# Nanobody binding to a Burkholderiales CENP-V/GFA domain protein

The starting design was a 114-residue nanobody (VHH) directed at a CENP-V/GFA domain-containing protein from Burkholderiales. Every structure and binding outcome below was computed rather than measured. Numbering is sequential along each chain, not by an antibody scheme.

Target: MTSAPTSSSTLHAGGCLCGQRRYRIAGELPAVVACHCSHCRRTSGSAYSLNLVLDEAQVSWDGLPPAAYADQPESGHTLERLFCDRCGSSLASRAGLMPGKLIVKLGSLDAPPADAPRMQVWTDSALPWAVFAGLPSAAKGR

Starting nanobody: DVQLQESGGGLVQAGGSLRLSCAASGSISSFNAMGWWRQAPGKEREFVARILDDGSTYLADSVKGRFTISIDSAENTLALQMNRLKPEDTAVYYCFAFRGKEYWGQGTQVTVSS

Folding the sequences together gives this model.
Amino acid sequence: MTSAPTSSSTLHAGGCLCGQRRYRIAGELPAVVACHCSHCRRTSGSAYSLNLVLDEAQVSWDGLPPAAYADQPESGHTLERLFCDRCGSSLASRAGLMPGKLIVKLGSLDAPPADAPRMQVWTDSALPWAVFAGLPSAAKGR
Amino acid sequence: DVQLQESGGGLVQAGGSLRLSCAASGSISSFNAMGWWRQAPGKEREFVARILDDGSTYLADSVKGRFTISIDSAENTLALQMNRLKPEDTAVYYCFAFRGKEYWGQGTQVTVSS
Repeated sequence: MTSAPTSSSTLHAGGCLCGQRRYRIAGELPAVVACHCSHCRRTSGSAYSLNLVLDEAQVSWDGLPPAAYADQPESGHTLERLFCDRCGSSLASRAGLMPGKLIVKLGSLDAPPADAPRMQVWTDSALPWAVFAGLPSAAKGR
Repeated sequence: DVQLQESGGGLVQAGGSLRLSCAASGSISSFNAMGWWRQAPGKEREFVARILDDGSTYLADSVKGRFTISIDSAENTLALQMNRLKPEDTAVYYCFAFRGKEYWGQGTQVTVSS
């Protein structure tokens, strides 16, 4: 056996502030999507959420999976918001419209990619100063 | 930078016990979380146990009731007490710590013979 594991460009670690909920993502990270909906603003405590849409099979939790809050966002479709119930960190979402996907919050990565978002959604709900100029946009979720 | 060093691995018969220790180059109390992971040959690394800075612990289902994780502040070490060992516990065991990023030890071999 080789020595201790080393980091790899195909394995990304992240988790909550307190370390109770950690995860690993296998493979390349997709482009980041900003979501301006009011539920994302409230749950992130920010002008928008930044999201990586992944196949759920790419993501593994280190032991205990996070707590879940069942939300009905403005779209009306089911959504689970995953968070750390000790420190409050928002970690991911699981959307009924996107079966098999896990939407990981960019801010929970240990080493988030430096690239700017490539798309934004729900711009009708955006704070005007927070909209990304020149970015492919959807006024609502689509 | 933080360095973690495991010790206490070895060969043990099924049903036996081992105690792993992990020494840190800096104060162990500065980490938000510490823990143990293991990797068997040809398998992915898997979670074993975690202890948080408030003392609360969490163990994987496969080791609950057999393993205990603890911190010795006076010795500045993290420990894993492993009782009633089974052949499937055979792996390289890695000390892990988190403070803004992850820190890993080099690993210590545990081999459980049937």

The nanobody sat across target loops and neighboring strands. CDR1 and CDR3 covered target G19, and CDR3 also met the strand arginines R22 and R24. CDR2 reached target Q20, D62–L64 and R86, while the framework lay against target P5, R24, D62 and G63. Each design was made from, and compared with, the best so far, called the parent.

## 1. L52W

L52, in CDR2, rested against target Q20 and R86. With tryptophan there, predicted engagement with the target faded sharply. No reliable binding pose emerged, perhaps because the indole was too bulky for the space leucine filled.

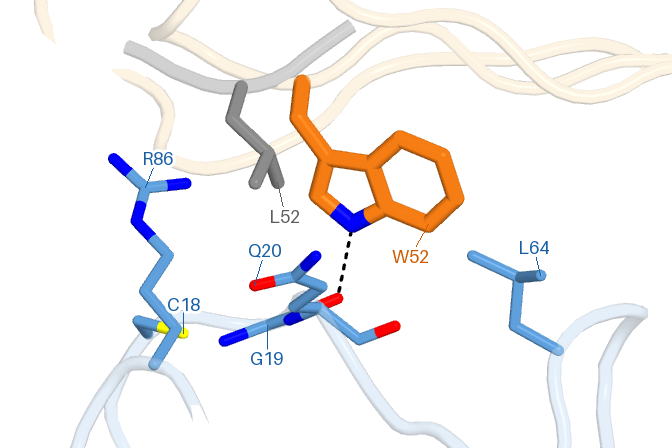
L52W near target Q20 and R86, with the old side chain gray, the new one orange and target residues blue. Only one of the repeated predictions is pictured each time, with dashes for its possible hydrogen bonds; the text counts only contacts that most of the models share.

## 2. Y58N

Y58, in CDR2, lay against target G63 and L64. Y58N was flagged as probably tighter than the parent and was carried forward. N58 touched only target L64, binder N32 gained contact with target C18, and binder W37 lost target R24. The nanobody may have settled a little differently, though these contacts did not clearly explain the gain.

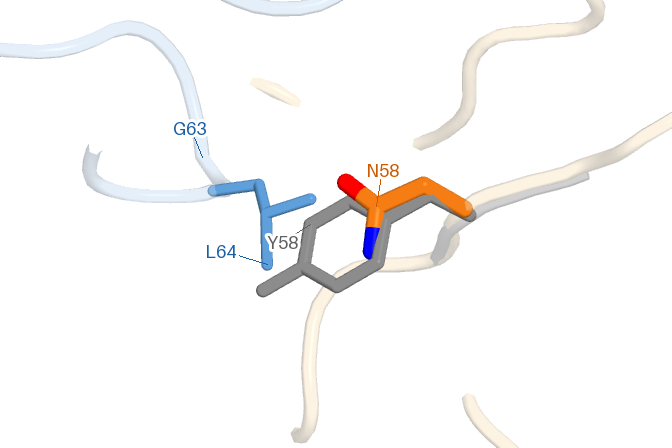
Y58N beside target G63 and L64.

## 3. A33F/F96V/F98D/E102Q

A33, in CDR1, touched target G19. In CDR3, F96 grazed target R22 and R24, F98 covered target G19 and R22, and E102 formed salt bridges to both arginines. The variant probably bound far less strongly, and its placement was uncertain. Added bulk at 33, loss of the ring at 98 or loss of the charge at 102 could each have contributed.

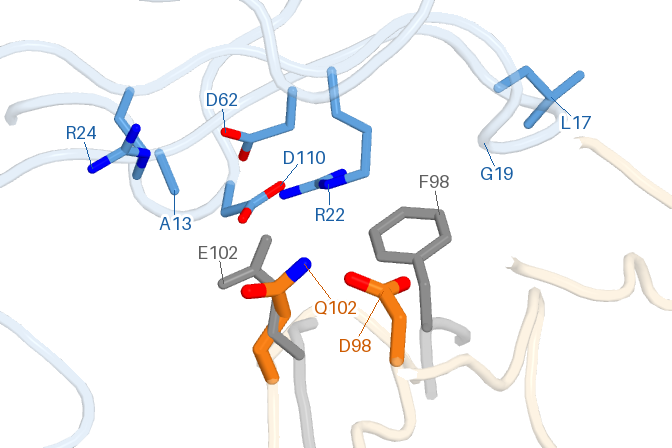
E102Q and F98D near target G19, R22 and R24.

## 4. A33T/R50T/D53W/F98Y

A33 and F98 shared target G19. In CDR2, R50 hydrogen-bonded to the backbone of target Q20 and D62, and D53 formed a salt bridge with target R86. Together, the changes pushed predicted binding steeply downward, leaving no dependable pose. Removing two charged contacts was a plausible cause, but no single change could be blamed.

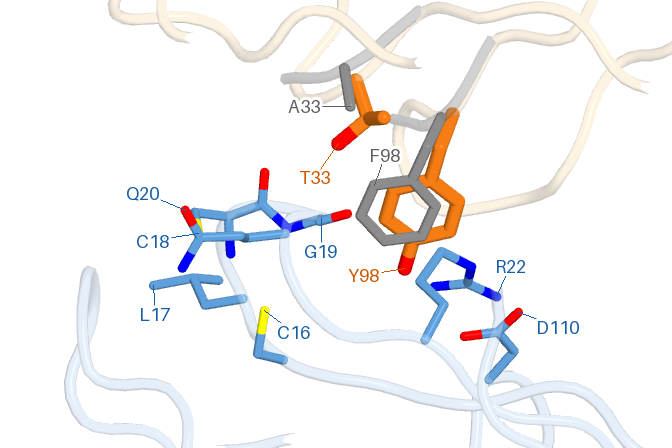
F98Y and A33T laid onto the earlier design's pose, near target C18, G19 and R22.

## 5. A33S

The methyl group of A33 sat against target G19. After A33S, the modelled interface was about as stable as before, and the parent was kept. Serine only brushed target C18 and G19, suggesting that its small size was tolerated and its hydroxyl added little.

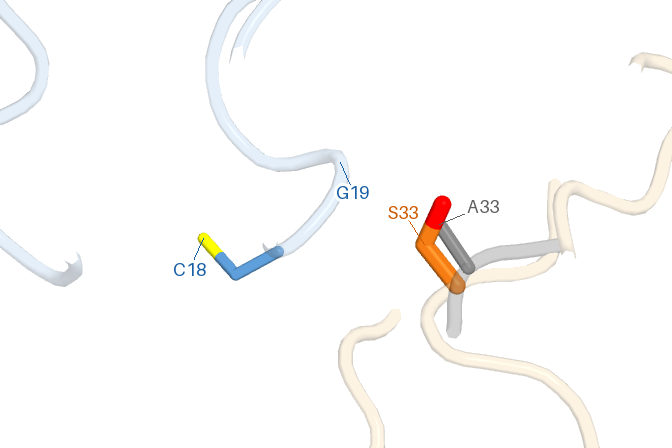
A33S beside target C18 and G19.

## 6. N58L

The parent's N58 touched target L64. With leucine there, predicted engagement weakened. L58 reached both target G63 and L64, and binder W37 regained target R24, but binder R50 lost its two backbone hydrogen bonds. The extra nonpolar contact apparently did not pay for that rearrangement in this parent.

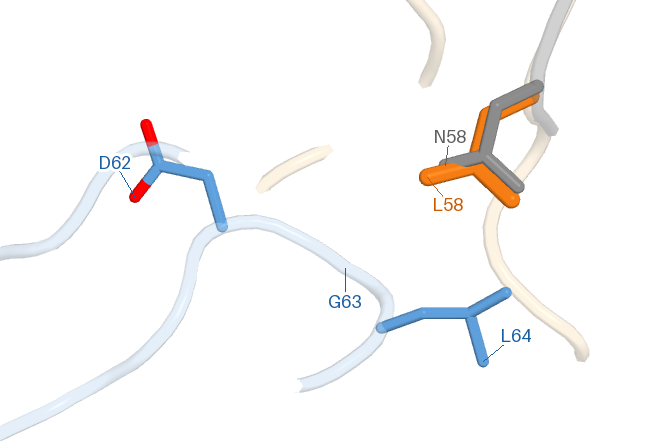
N58L beside target D62, G63 and L64.

## 7. G100H

G100, in CDR3, made only glancing contact with target D110. G100H was predicted to be essentially indistinguishable from the parent and was not kept. Histidine found no lasting partner, so it probably lay outside the interface.

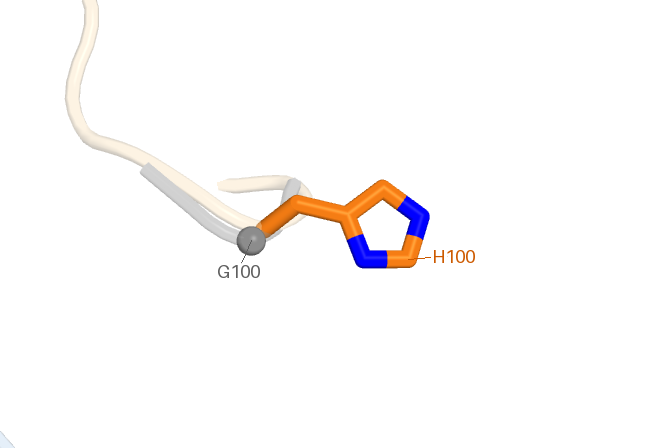
G100H, with no target residue close enough to be drawn.

## 8. E102D

E102 lay along target R22 and paired with both R22 and R24, despite the nearby negative charges of target D62 and D110. The E102D variant probably bound much less strongly. Aspartate kept the salt bridge to R22 but lost the packing against it and the bridge to R24, and binder A33 came off target G19. One methylene shorter, it seemed unable to span both arginines.

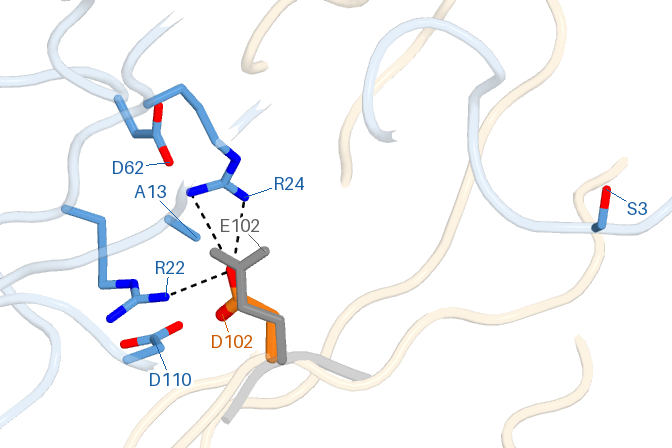
E102D near target R22, R24, D62 and D110.

## 9. L52E

L52 offered a nonpolar surface to target Q20 and R86. Glutamate drove predicted binding far downward, with no convincing pose. Although it might have paired with target R86, binder D53 and D54 already did so, and a third acid was probably a poor trade for leucine's packing.

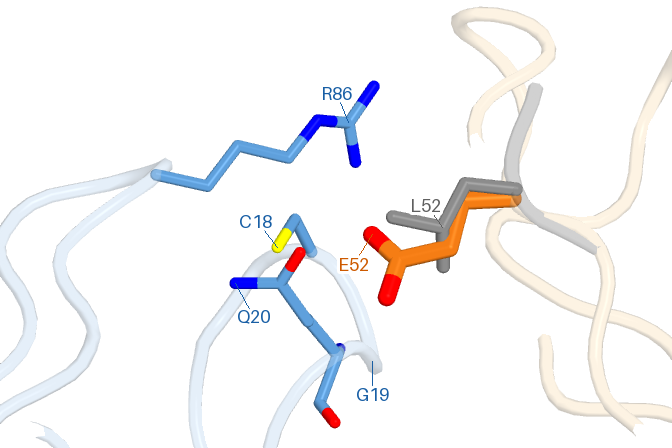
L52E laid onto the earlier design's pose, near target Q20 and R86.

## 10. F98W

The F98 ring covered target G19 and R22. The computed interface after F98W was about as stable as before, so the parent stayed. Tryptophan kept both contacts, reached target D110 and hydrogen-bonded to the backbone of target L17. Binder W37 also regained target R24, and binder N58 hydrogen-bonded to the backbone of target L64. There seemed to be room for a larger ring, but the added contacts brought no clear predicted gain.

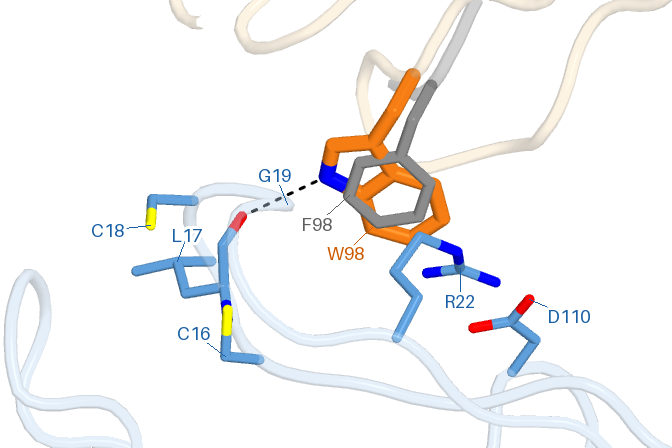
F98W near target L17, G19, R22 and D110.

## 11. E102W

E102 bridged target R22 and R24. With tryptophan in its place, predicted engagement fell away sharply, and the nanobody could not be placed with confidence. An indole can stack on arginine, but it presumably could not stand in for a carboxylate reaching both.

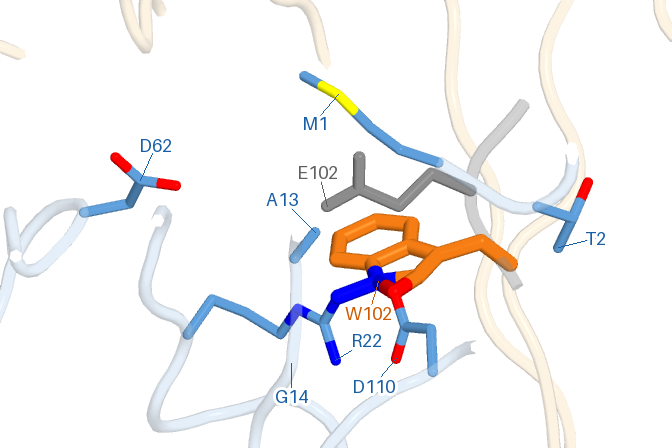
E102W near target R22, D62 and D110.

## 12. R50M

R50 donated hydrogen bonds to the backbone of target Q20 and D62. R50M was flagged as probably far looser than the parent, and no settled pose was found. Methionine retains much of arginine's length, which suggested that the charged, polar tip mattered.

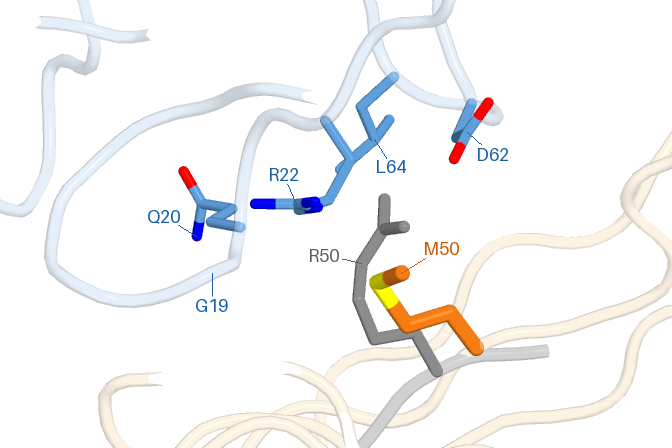
R50M near target Q20 and D62.

## 13. R50S

The same arginine, linking the backbone at target Q20 and D62, was changed to serine. This variant probably bound far less strongly, again without a trustworthy pose. Serine is polar but short and neutral, so this position appeared to need reach together with arginine's head group.

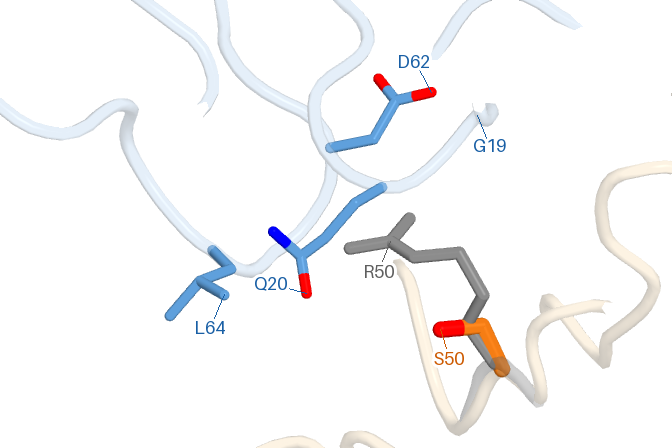
R50S laid onto the earlier design's pose, near target Q20 and D62.

## 14. A33S/D53N/N58L/F96L

In the parent, A33 touched target G19, D53 paired with target R86, N58 met target L64, and F96 grazed target R22 and R24. The combination pushed predicted binding upward and became the new parent.

S33 brushed target G19, N53 hydrogen-bonded to target R86, L58 lay against target G63 and L64, and L96 skimmed target R24. Binder W37 regained target R24, while binder R50 lost its backbone hydrogen bonds and sat near the like-charged target R21. Alone, A33S had been neutral and N58L unfavorable, so D53N, F96L or an interplay among the changes presumably made the difference. The contacts did not show which.

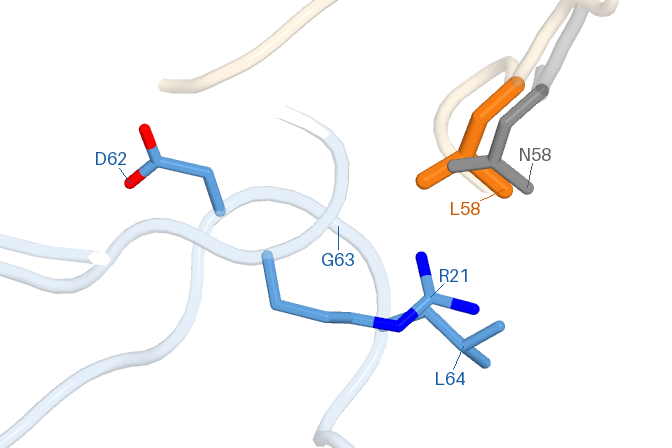
N58L near target R21, D62, G63 and L64.

## 15. L52A

In the new parent, L52 still rested against target Q20 and R86. The interface after L52A was predicted to be much less stable. Alanine kept Q20 but lost R86, and new hydrogen bonds from binder R50 and S56 to target Q20 did not compensate. With the tryptophan and glutamate results, this pointed to a need for a medium-sized nonpolar side chain.

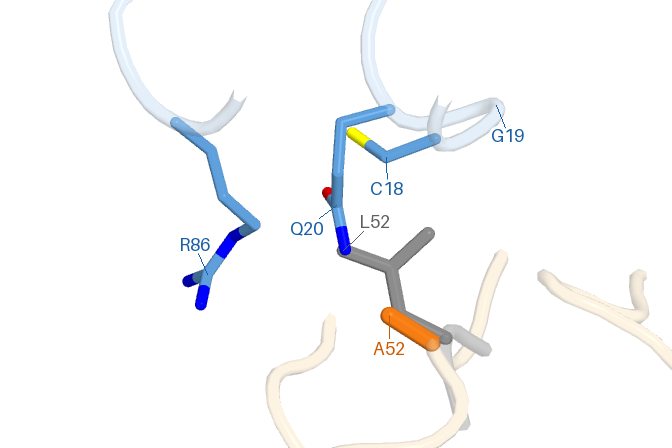
L52A near target Q20 and R86.

## 16. S33A/N53D/L58Y/K101P

S33 brushed target G19, N53 hydrogen-bonded to target R86, L58 lay against target G63 and L64, and K101, in CDR3, grazed target D110. With the first three restored to their starting identities and proline at 101, predicted engagement faded greatly.

A33 skimmed target C18 and G19, D53 regained its salt bridge, Y58 hydrogen-bonded to target Q20 and touched L64, and P101 had no persistent contact. Binder R50 left target R21 and bonded to the backbone of target G19, Q20 and D62. These favorable-looking contacts did not explain the drop. Proline may have strained CDR3, but its effect could not be separated from the reversions.

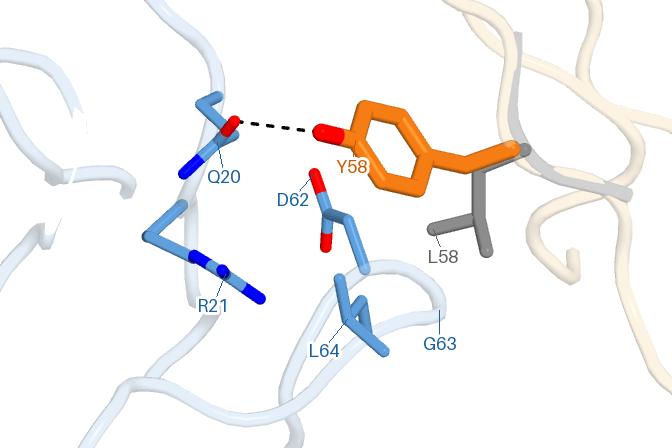
L58Y near target Q20, G63 and L64.

## 17. L52D/D54E/L58W/L96Q

L52 touched target Q20 and R86, D54 formed a salt bridge with target R86, L58 covered target G63 and L64, and L96 skimmed target R24. The variant was flagged as probably much looser than the parent and had no well-defined pose. L52D was a likely contributor, given the earlier substitutions there, although the other three changes may also have cost something.

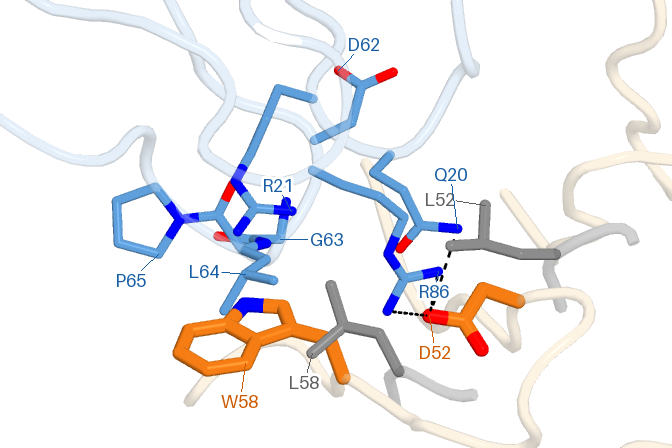
L58W and L52D near target Q20, G63, L64 and R86.

## Final design

The best overall was design 14, which differed from the start by A33S/D53N/Y58L/F96L. It was predicted to bind far better than the starting nanobody, and its modelled interface was moderately confident.

Final nanobody: DVQLQESGGGLVQAGGSLRLSCAASGSISSFNSMGWWRQAPGKEREFVARILNDGSTLLADSVKGRFTISIDSAENTLALQMNRLKPEDTAVYYCLAFRGKEYWGQGTQVTVSS

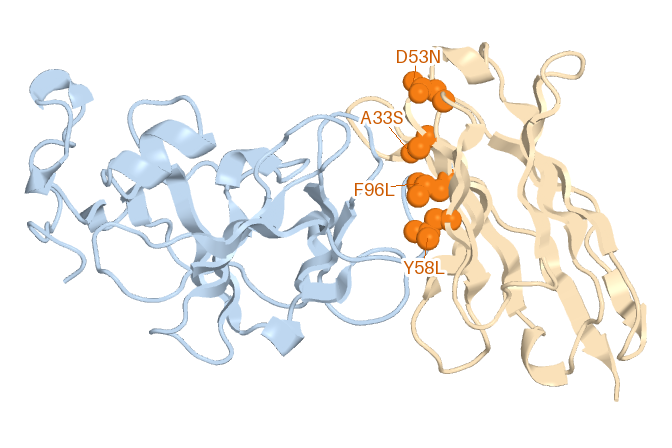
The final complex, with the target pale blue, the binder pale orange and the side chains that differ from the start as orange spheres.

## What the target wants from a binder

The predictions favored three binder residues most clearly: leucine at 52 against target Q20 and R86, glutamate at 102 spanning target R22 and R24, and arginine at 50. R50's backbone hydrogen bonds were absent from the final design, so they may not fully explain its value.

Around these, the models supported phenylalanine or tryptophan at 98 over target G19 and R22, and alanine or serine at 33. Target R86 was met by binder D54 and N53, while framework W37 and F47 lay against target D62 and its neighbors, though none of these four was tested alone. Position 58, facing target L64, depended on context: asparagine did best among single changes, yet leucine appeared in the best combination.

The predictions argued against bulky, tiny or acidic residues at 52, a shorter acid or an aromatic at 102, and methionine or serine at 50. Extra hydrogen bonds alone were a poor guide to predicted binding.